# Reshaping an antibody against a TerB family protein

Our target is a TerB family tellurite resistance protein from Bacteroidota.

Target sequence: MRDRKEILKDIILINGDLSLLEKELSPYSWDVEESLIVLKGIDFVTLFKKSIEDKVTFESLVKWANLIECRDDIDFETDVLQEYIFEIANPEINGELTRERVNEIILDLEMKIERTE

Starting antibody Fv, numbered sequentially along each chain: VH: EVQLVQSGAEVKKPGSSVKVSCKASGGTFSNLAFSWVRQAPGQGLEWMGVIYLIYGRTDYAQKFQGRVTITADESTSTAYMELSSLRSEDTAVYYCARTVVTKKFSLIPYWGQGTLVTVSS VL: NFMLTQPHSVSESPGKTVTISCTRSSGSFGDYQVQWYQQRPGSAPTTVIYRDDKRPSGVPDRFSGSIDSSSNSASLTISGLKTEDEADYYCQSSGSGSMSMVFGGGTKLTVL

The two are predicted to dock like this:
């Protein structure tokens, strides 16, 4: 049985089948006192570039966003990441994700990362 | 677009149970959360509980803990709410509701049409 | 545990502006966001404002939401009132440690 943090890192980047990763995570308690991992802007950019390269479908991005949107064991590095996750998870409110929108998000996050380095 | 269609009105006797269904169309059912909210005649909205399908997790309002069971059937894209030990005070319209839950808020973008449950002797 | 308090009723003439308040008894609206729902007679509620001040697609921009931190209250403002705005309006928020929802008691808006 893998360490919980290792499973969460794979979920964050969709390094595998999300349904299997979710099942692997199921023995661990939903409630935690503190977050175990932080989703960073660079993680988000890495994942979204996979989708531009057609390695991850938009359907998988929507499932991913729903998987992580309210989990206590994952924190978000910035409020803008939380806003993007809400956008992606809820297309009935926010519209369907498009390649154009994915590229806009990548560029915005890359600019923000560059400013902090 | 998500649409929610609920089962028809029911008349029940005190002490019995009711099970209301809510069929969802649009969206990917397994990604969704669903709440049940009731409204007694002339009264306000009262949250009963939520099912978060991606985790198989439920959460119930304390007032209903032990009497309410919320379930879902992914093969039919249908959520269910069962309320047991019915009393006349349980006479209400019961709404299913597609629910968004985040760390800072929960909200309802879509409501079902409502199901009237009348509890009378 | 907390409560959301709304006026029982408000009224105003067509074309005018009305504000419906929602006061939170404990915890800050700054930490917990407010939603507003419209319920016309005989119909299910619909969302008119979410996350303090955001409108879902299809809700006219004459509906707006705001927060007043000093009074720990939220407001729904409807400008250019129309007769179809006559409805019950509910605020809703959440508390810590729960996926639960708390609704205000509702406000009946009459357009005279």
């Amino acid at each position: 049985m893998r360490d919980r943090k290792e499973i969460l890192k794979d979920i964050i980047l969709i390094n595998g089948d999300l349904s299997l990763l979710e099942k692997e995570l199921s023995p661990y308690s939903w409630d935690v006192e503190e977050s175990l991992i932080v989703l960073k802007g660079i993680d988000f950019v890495t994942l979204f570039k996979k989708s531009i390269e057609d390695k991850v479908t938009f359907e998988s991005l929507v499932k991913w966003a729903n998987l992580i949107e309210c989990r206590d064991d994952i924190d978000f590095e910035t409020d803008v990441l939380q806003e993007y996750i809400f956008e992606i998870a809820n297309p009935e409110i926010n519209g369907e994700l498009t390649r154009e929108r994915v590229n806009e998000i990548i560029l915005d996050l890359e600019m923000k990362i560059e400013r902090t380095e | 677009e998500v649409q929610l269609v609920q089962s028809g009105a029911e008349v029940k006797k005190p002490g019995s149970s009711v099970k209301v269904s809510c069929k969802a169309s649009g969206g990917t059912f397994s990604n969704l959360a669903f709440s049940w909210v009731r409204q007694a005649p002339g009264q306000g909205l009262e949250w009963m509980g939520v099912i978060y399908l991606i985790y198989g997790r439920t959460d119930y309002a304390q007032k209903f803990q032990g009497r309410v069971t919320i379930t879902a059937d992914e093969s039919t894209s249908t959520a269910y709410m069962e309320l047991s030990s019915l009393r006349s005070e349980d006479t209400a319209v019961y709404y299913c509701a597609r629910t968004v839950v985040t760390k800072k808020f929960s909200l309802i973008p879509y409501w079902g049409q409502g199901t009237l449950v009348t509890v009378s002797s | 545990n907390f409560m959301l308090t709304q006026p029982h009723s408000v009224s105003e003439s067509p074309g005018k502006t009305v504000t419906i308040s929602c006061t939170r008894s404990s915890g800050s609206f700054g930490d917990y966001q407010v939603q507003w729902y419209q319920q016309r007679p005989g119909s299910a509620p619909t969302t008119v404002i979410y996350r303090d001040d955001k409108r879902p697609s299809g809700v006219p921009d004459r509906f707006s939401g705001s927060i007043d931190s000093s009074s720990n209250s939220a407001s729904l403002t409807i400008s250019g009132l129309k007769t179809e705005d006559e409805a019950d309006y509910y605020c809703q928020s959440s508390g810590s440690g729960s996926m639960s929802m708390v609704f205000g008691g509702g406000t009946k808006l009459t357009v005279l």

Every structure here is predicted, and every effect on binding is computed from those models rather than measured.

## Candidate 1

We begin with two heavy-chain replacements, L to F at position 32 and V to I at position 100. L32 has no steady partner, while V100 rests against target F86 and N90.

Predicted binding is stronger, so this becomes the template, the design we build on. F32 reaches target E92, and I100 keeps the old contacts and adds target I93, which heavy-chain Y110 now also touches. Larger side chains may fill space better, though we cannot separate their effects.

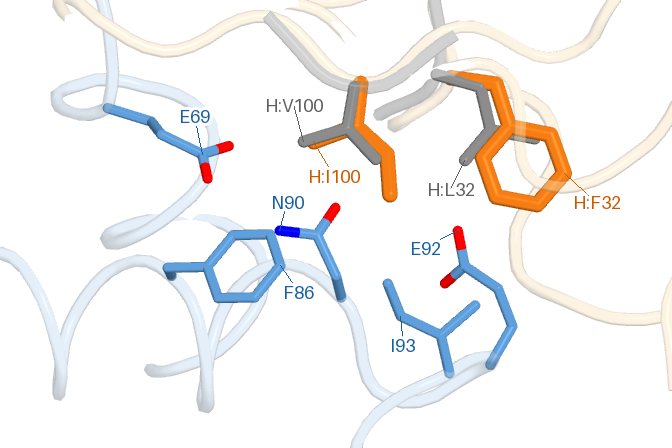
Heavy-chain L to F at position 32 and V to I at position 100, with old side chains gray, new ones orange, and target E69, F86, N90, E92 and I93 blue. Dashes in these pictures mark polar contacts in a single prediction; a bond that most other predictions lack is treated as absent in the text.

## Candidate 2

Next come heavy-chain N to L at position 31 and light-chain P to L at position 56. N31 touches target N66; P56 makes no lasting contact.

This is expected to be a stronger binder, and both replacements join the template. L31 lies against target K63 and L56 against target I93, while heavy-chain I54 loses touch with K63. Added nonpolar surface at either site could explain the gain.

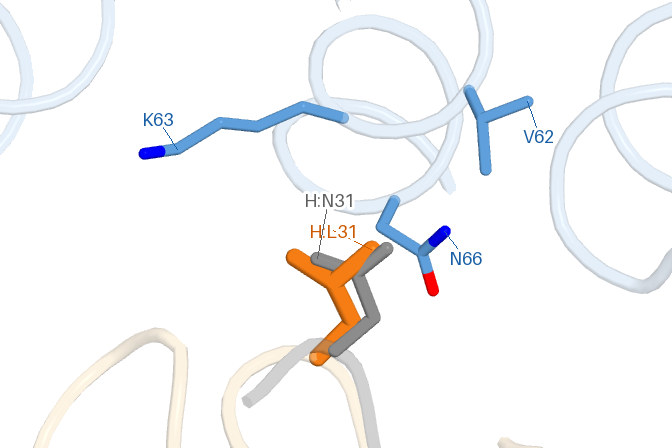
Heavy-chain N to L at position 31, beside target V62, K63 and N66.

## Candidate 3

Now take heavy-chain L to G at position 31, the CDR-H1 residue lying against target K63.

Predicted binding is far weaker, so L31 stays. G31 only grazes target N66, and new polar contacts elsewhere do not compensate. Removing the side chain probably costs packing against the target helix and may loosen the loop.

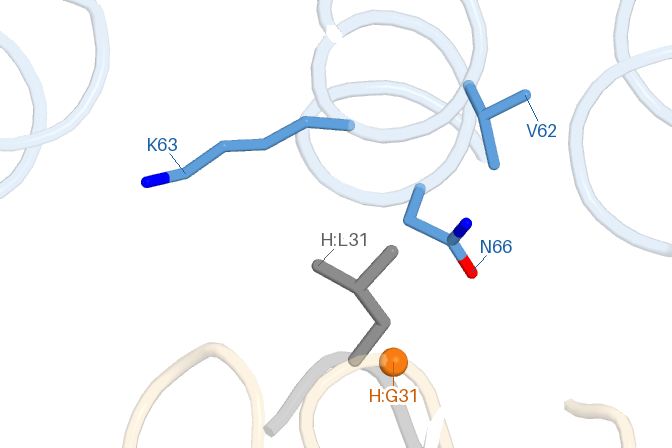
Heavy-chain L to G at position 31, with target V62, K63 and N66.

## Candidate 4

In CDR-H2, we have heavy-chain Y to L at position 52. Y52 touches target C70 in the starting model but has no steady partner in the template.

The replacement is predicted to be helpful, and we keep it. L52 meets target W30. Heavy-chain K103 also rearranges, trading a hydrogen bond to the backbone of target R71 for packing against that residue, a backbone hydrogen bond with E69 and a salt bridge with D75. A smaller hydrophobic residue may let the loops settle more closely.

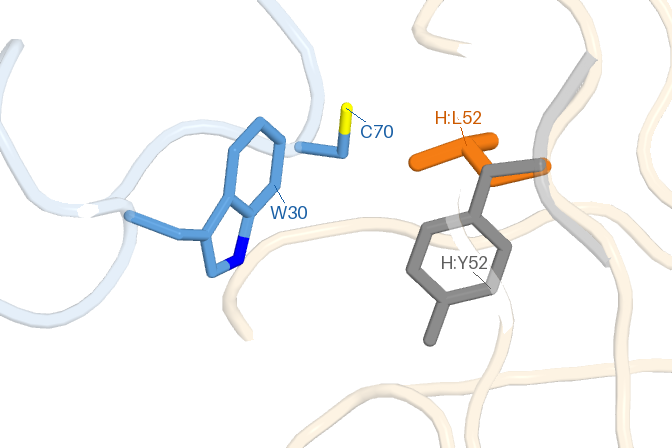
Heavy-chain Y to L at position 52, near target W30 and C70.

## Candidate 5

Consider two heavy-chain replacements, R to F at position 57 and P to V at position 109. R57 leans on target W30, and P109 on target I93.

Predicted binding is about the same, and the template stands. Each new residue keeps its predecessor's partner, which may be why. Heavy-chain K104 gains a hydrogen bond to target Q82 without evident benefit.

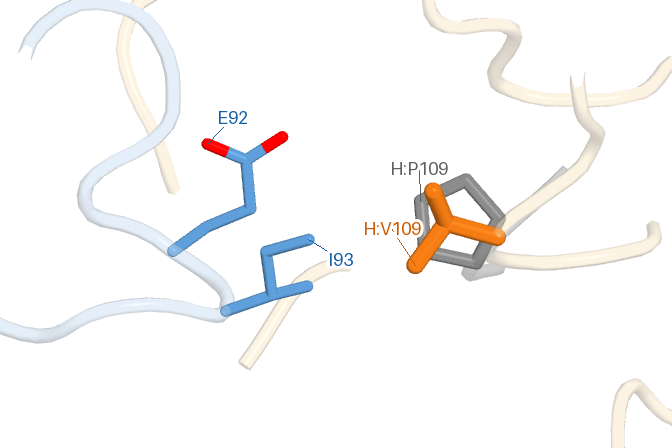
Heavy-chain P to V at position 109, beside target E92 and I93.

## Candidate 6

Here we pair heavy-chain I to L at position 54 with light-chain R to K at position 51. I54 contacts target N66 and L67; R51 forms a salt bridge with target E83 and touches F86.

The pair is predicted to be harmless, with no gain to carry forward. L54 keeps both partners, and K51 keeps the salt bridge but loses F86. Similar chemistry seems to suffice.

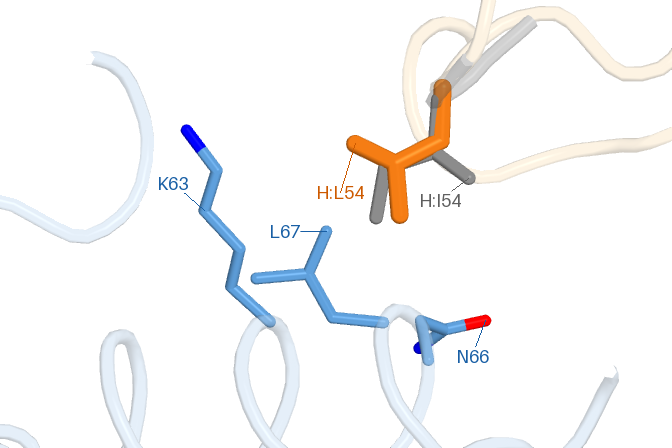
Heavy-chain I to L at position 54, with target K63, N66 and L67.

## Candidate 7

What about heavy-chain L to K at position 52, together with I to V at position 54? L52 sits against target W30, and I54 against N66 and L67.

We expect a weaker binder, so neither is kept. K52 forms a salt bridge with target E69 and touches C70 but leaves W30, and V54 holds only L67. Heavy-chain K103 loses its bridge to target D75, while heavy-chain R57 gains one to D31. The new charge pairs apparently cannot repay the lost contacts, though either replacement could be responsible.

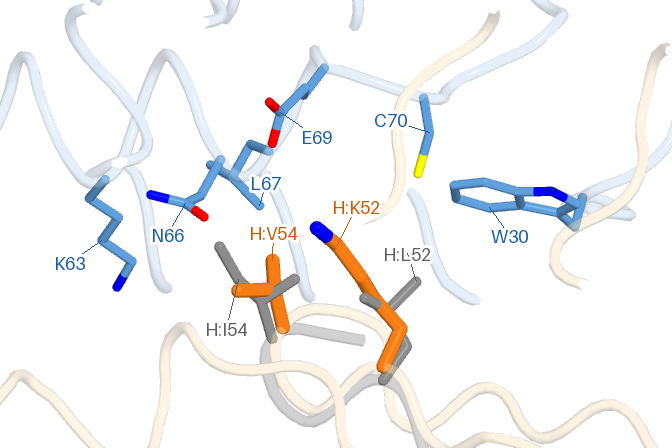
Heavy-chain L to K at position 52 and I to V at position 54, among target W30, N66, L67, E69 and C70.

## Candidate 8

This candidate combines heavy-chain F to L at position 32 with light-chain Q to G at position 33. F32 touches target E92, and Q33 has no stable contact.

Predicted binding hardly moves, so the template holds. Neither new residue engages the target steadily. The ring at 32 thus looks dispensable, hinting that I100 matters more in candidate 1.

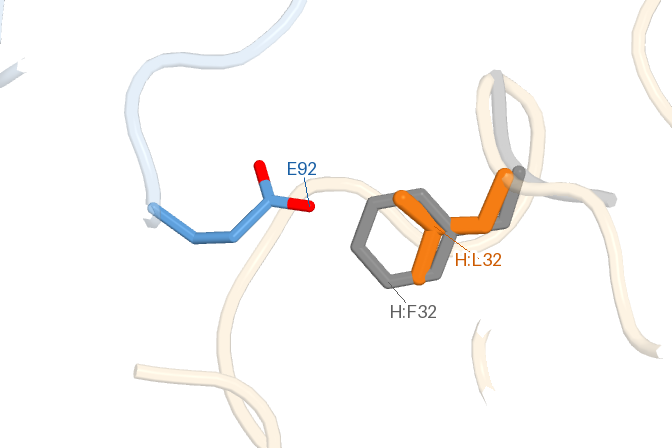
Heavy-chain F to L at position 32, near target E92.

## Candidate 9

Now we combine heavy-chain L to G at position 31 and I to V at position 54. In this template, L31 contacts target K63 and N66, and I54 contacts N66 and L67.

The combination is predicted to be harmful and is set aside. G31 merely brushes N66, whereas V54 retains both partners. Given candidate 3, glycine is the likelier cause.

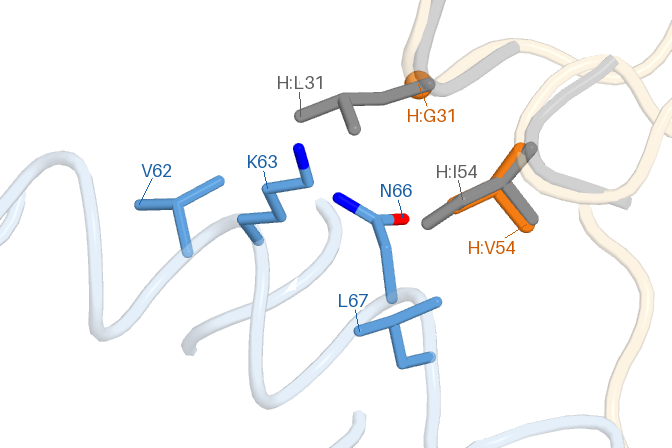
Heavy-chain L to G at position 31 and I to V at position 54, with target V62, K63, N66 and L67.

## Candidate 10

Next are heavy-chain F to H at position 32 and light-chain R to L at position 51. F32 meets target E92, while R51 pairs with target E83 and lies against F86.

Expected binding is essentially unchanged, as is the template. H32 scarcely reaches E92, and L51 keeps F86 without the salt bridge. That bridge may contribute little, as is common when water competes for the charges.

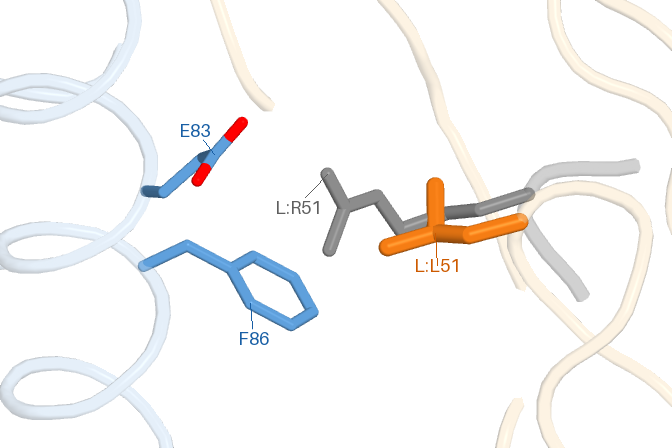
Light-chain R to L at position 51, beside target E83 and F86.

## Candidate 11

In CDR-H3, take heavy-chain S to T at position 106, where serine has no regular target partner.

This is predicted to be harmless but is not adopted. T106 also lacks a steady contact, so its extra methyl group probably has little to offer.

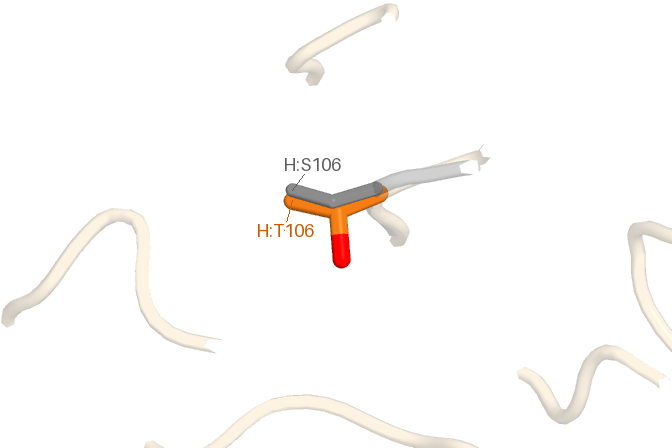
Heavy-chain S to T at position 106, with no target residue close enough to draw.

## Candidate 12

Heavy-chain P to V at position 109 now appears alone. The proline touches target I93.

Predicted binding stays level, and P109 remains. Valine makes the same contact, suggesting that either small nonpolar residue serves here.

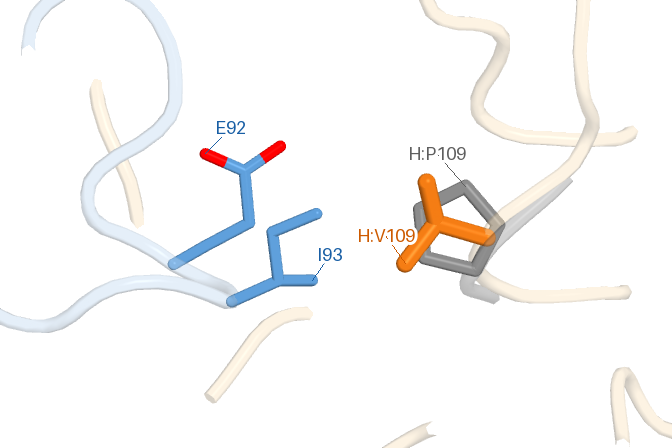
Heavy-chain P to V at position 109, near target E92 and I93.

## Candidate 13

We turn to light-chain D to N at position 52, a CDR-L2 site without a steady target contact.

We expect a similar binder and retain the template. N52 finds no partner either, so the charge here seems unimportant. Light-chain R51 and heavy-chain L107 lose touch with target F86 at no apparent cost.

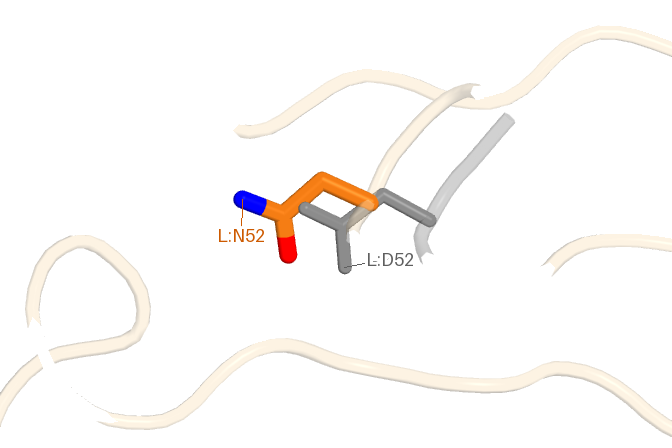
Light-chain D to N at position 52, with no target residue within drawing range.

## Candidate 14

Back on the heavy chain, we have R to F at position 57 and F to G at position 105. R57 rests on target W30, and F105 on target F86.

Predicted binding is stronger, and both enter the template. F57 stays against W30, while G105 has no steady contact. Heavy-chain T102 now reaches F86 and heavy-chain Y55 hydrogen-bonds to target R71, although heavy-chain I100 and K103 shed some contacts. Since F57 brings no evident gain in candidate 5, glycine may be letting CDR-H3 reseat itself, but we never see that replacement alone.

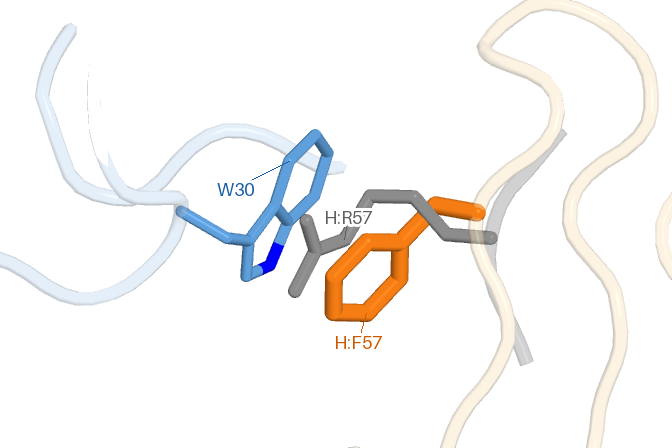
Heavy-chain R to F at position 57, beside target W30.

## Candidate 15

Light-chain D to K at position 53 reverses the charge of a residue with no lasting target contact.

The reversal is predicted to be harmless, and the template is unchanged. K53 makes no steady contact either, which probably explains the indifference.

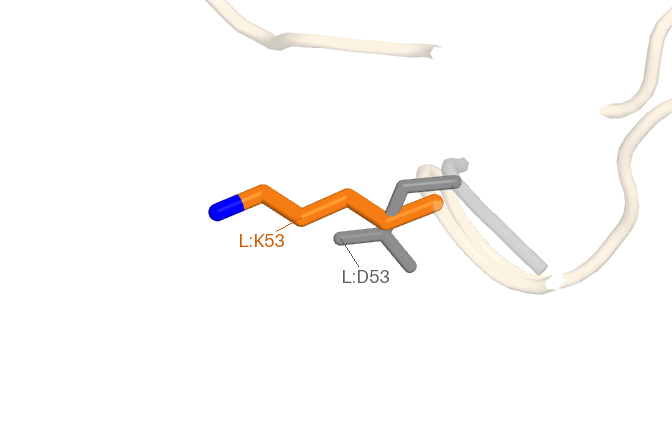
Light-chain D to K at position 53, with no target residue near enough to show.

## What this target wants

Candidate 14 is our best design, with predicted binding far stronger than at the start and a confidently modelled interface. It carries heavy-chain L31, F32, L52, F57, I100 and G105, plus light-chain L56.

Final sequence: VH: EVQLVQSGAEVKKPGSSVKVSCKASGGTFSLFAFSWVRQAPGQGLEWMGVILLIYGFTDYAQKFQGRVTITADESTSTAYMELSSLRSEDTAVYYCARTIVTKKGSLIPYWGQGTLVTVSS VL: NFMLTQPHSVSESPGKTVTISCTRSSGSFGDYQVQWYQQRPGSAPTTVIYRDDKRLSGVPDRFSGSIDSSSNSASLTISGLKTEDEADYYCQSSGSGSMSMVFGGGTKLTVL

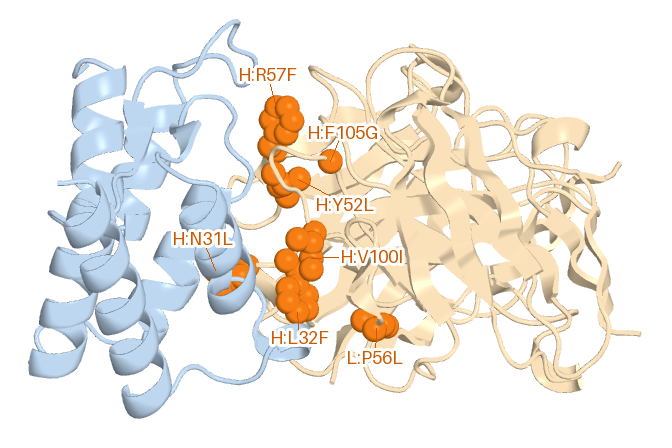
The final complex, with the target pale blue, the binder pale orange and side chains that differ from the start as orange spheres.

The predictions favor nonpolar side chains around target W30 and the stretch from K63 to C70. The clearest evidence is for leucine at heavy-chain 31 and 52. Nearby, heavy-chain 54 accepts I or L and 57 accepts R or F, while Y55 supplies both packing and hydrogen bonds.

Around target F86 and I93, the models favor nonpolar or aromatic cover from heavy-chain I100, P or V at heavy-chain 109, and light-chain Y50. Polar links come from heavy-chain R98 to target N90 and E92, heavy-chain Y110 to the E92 backbone, and heavy-chain K103 to the D72 and I74 backbones. Those polar residues, like Y55 and Y50, are never replaced, so their importance is inferred from contacts alone.

The predictions argue against glycine at heavy-chain 31, and against heavy-chain K52 combined with V54. They do not reward every extra contact: the salt bridge to target E83 and the rings at heavy-chain 32 and 105 all appear dispensable.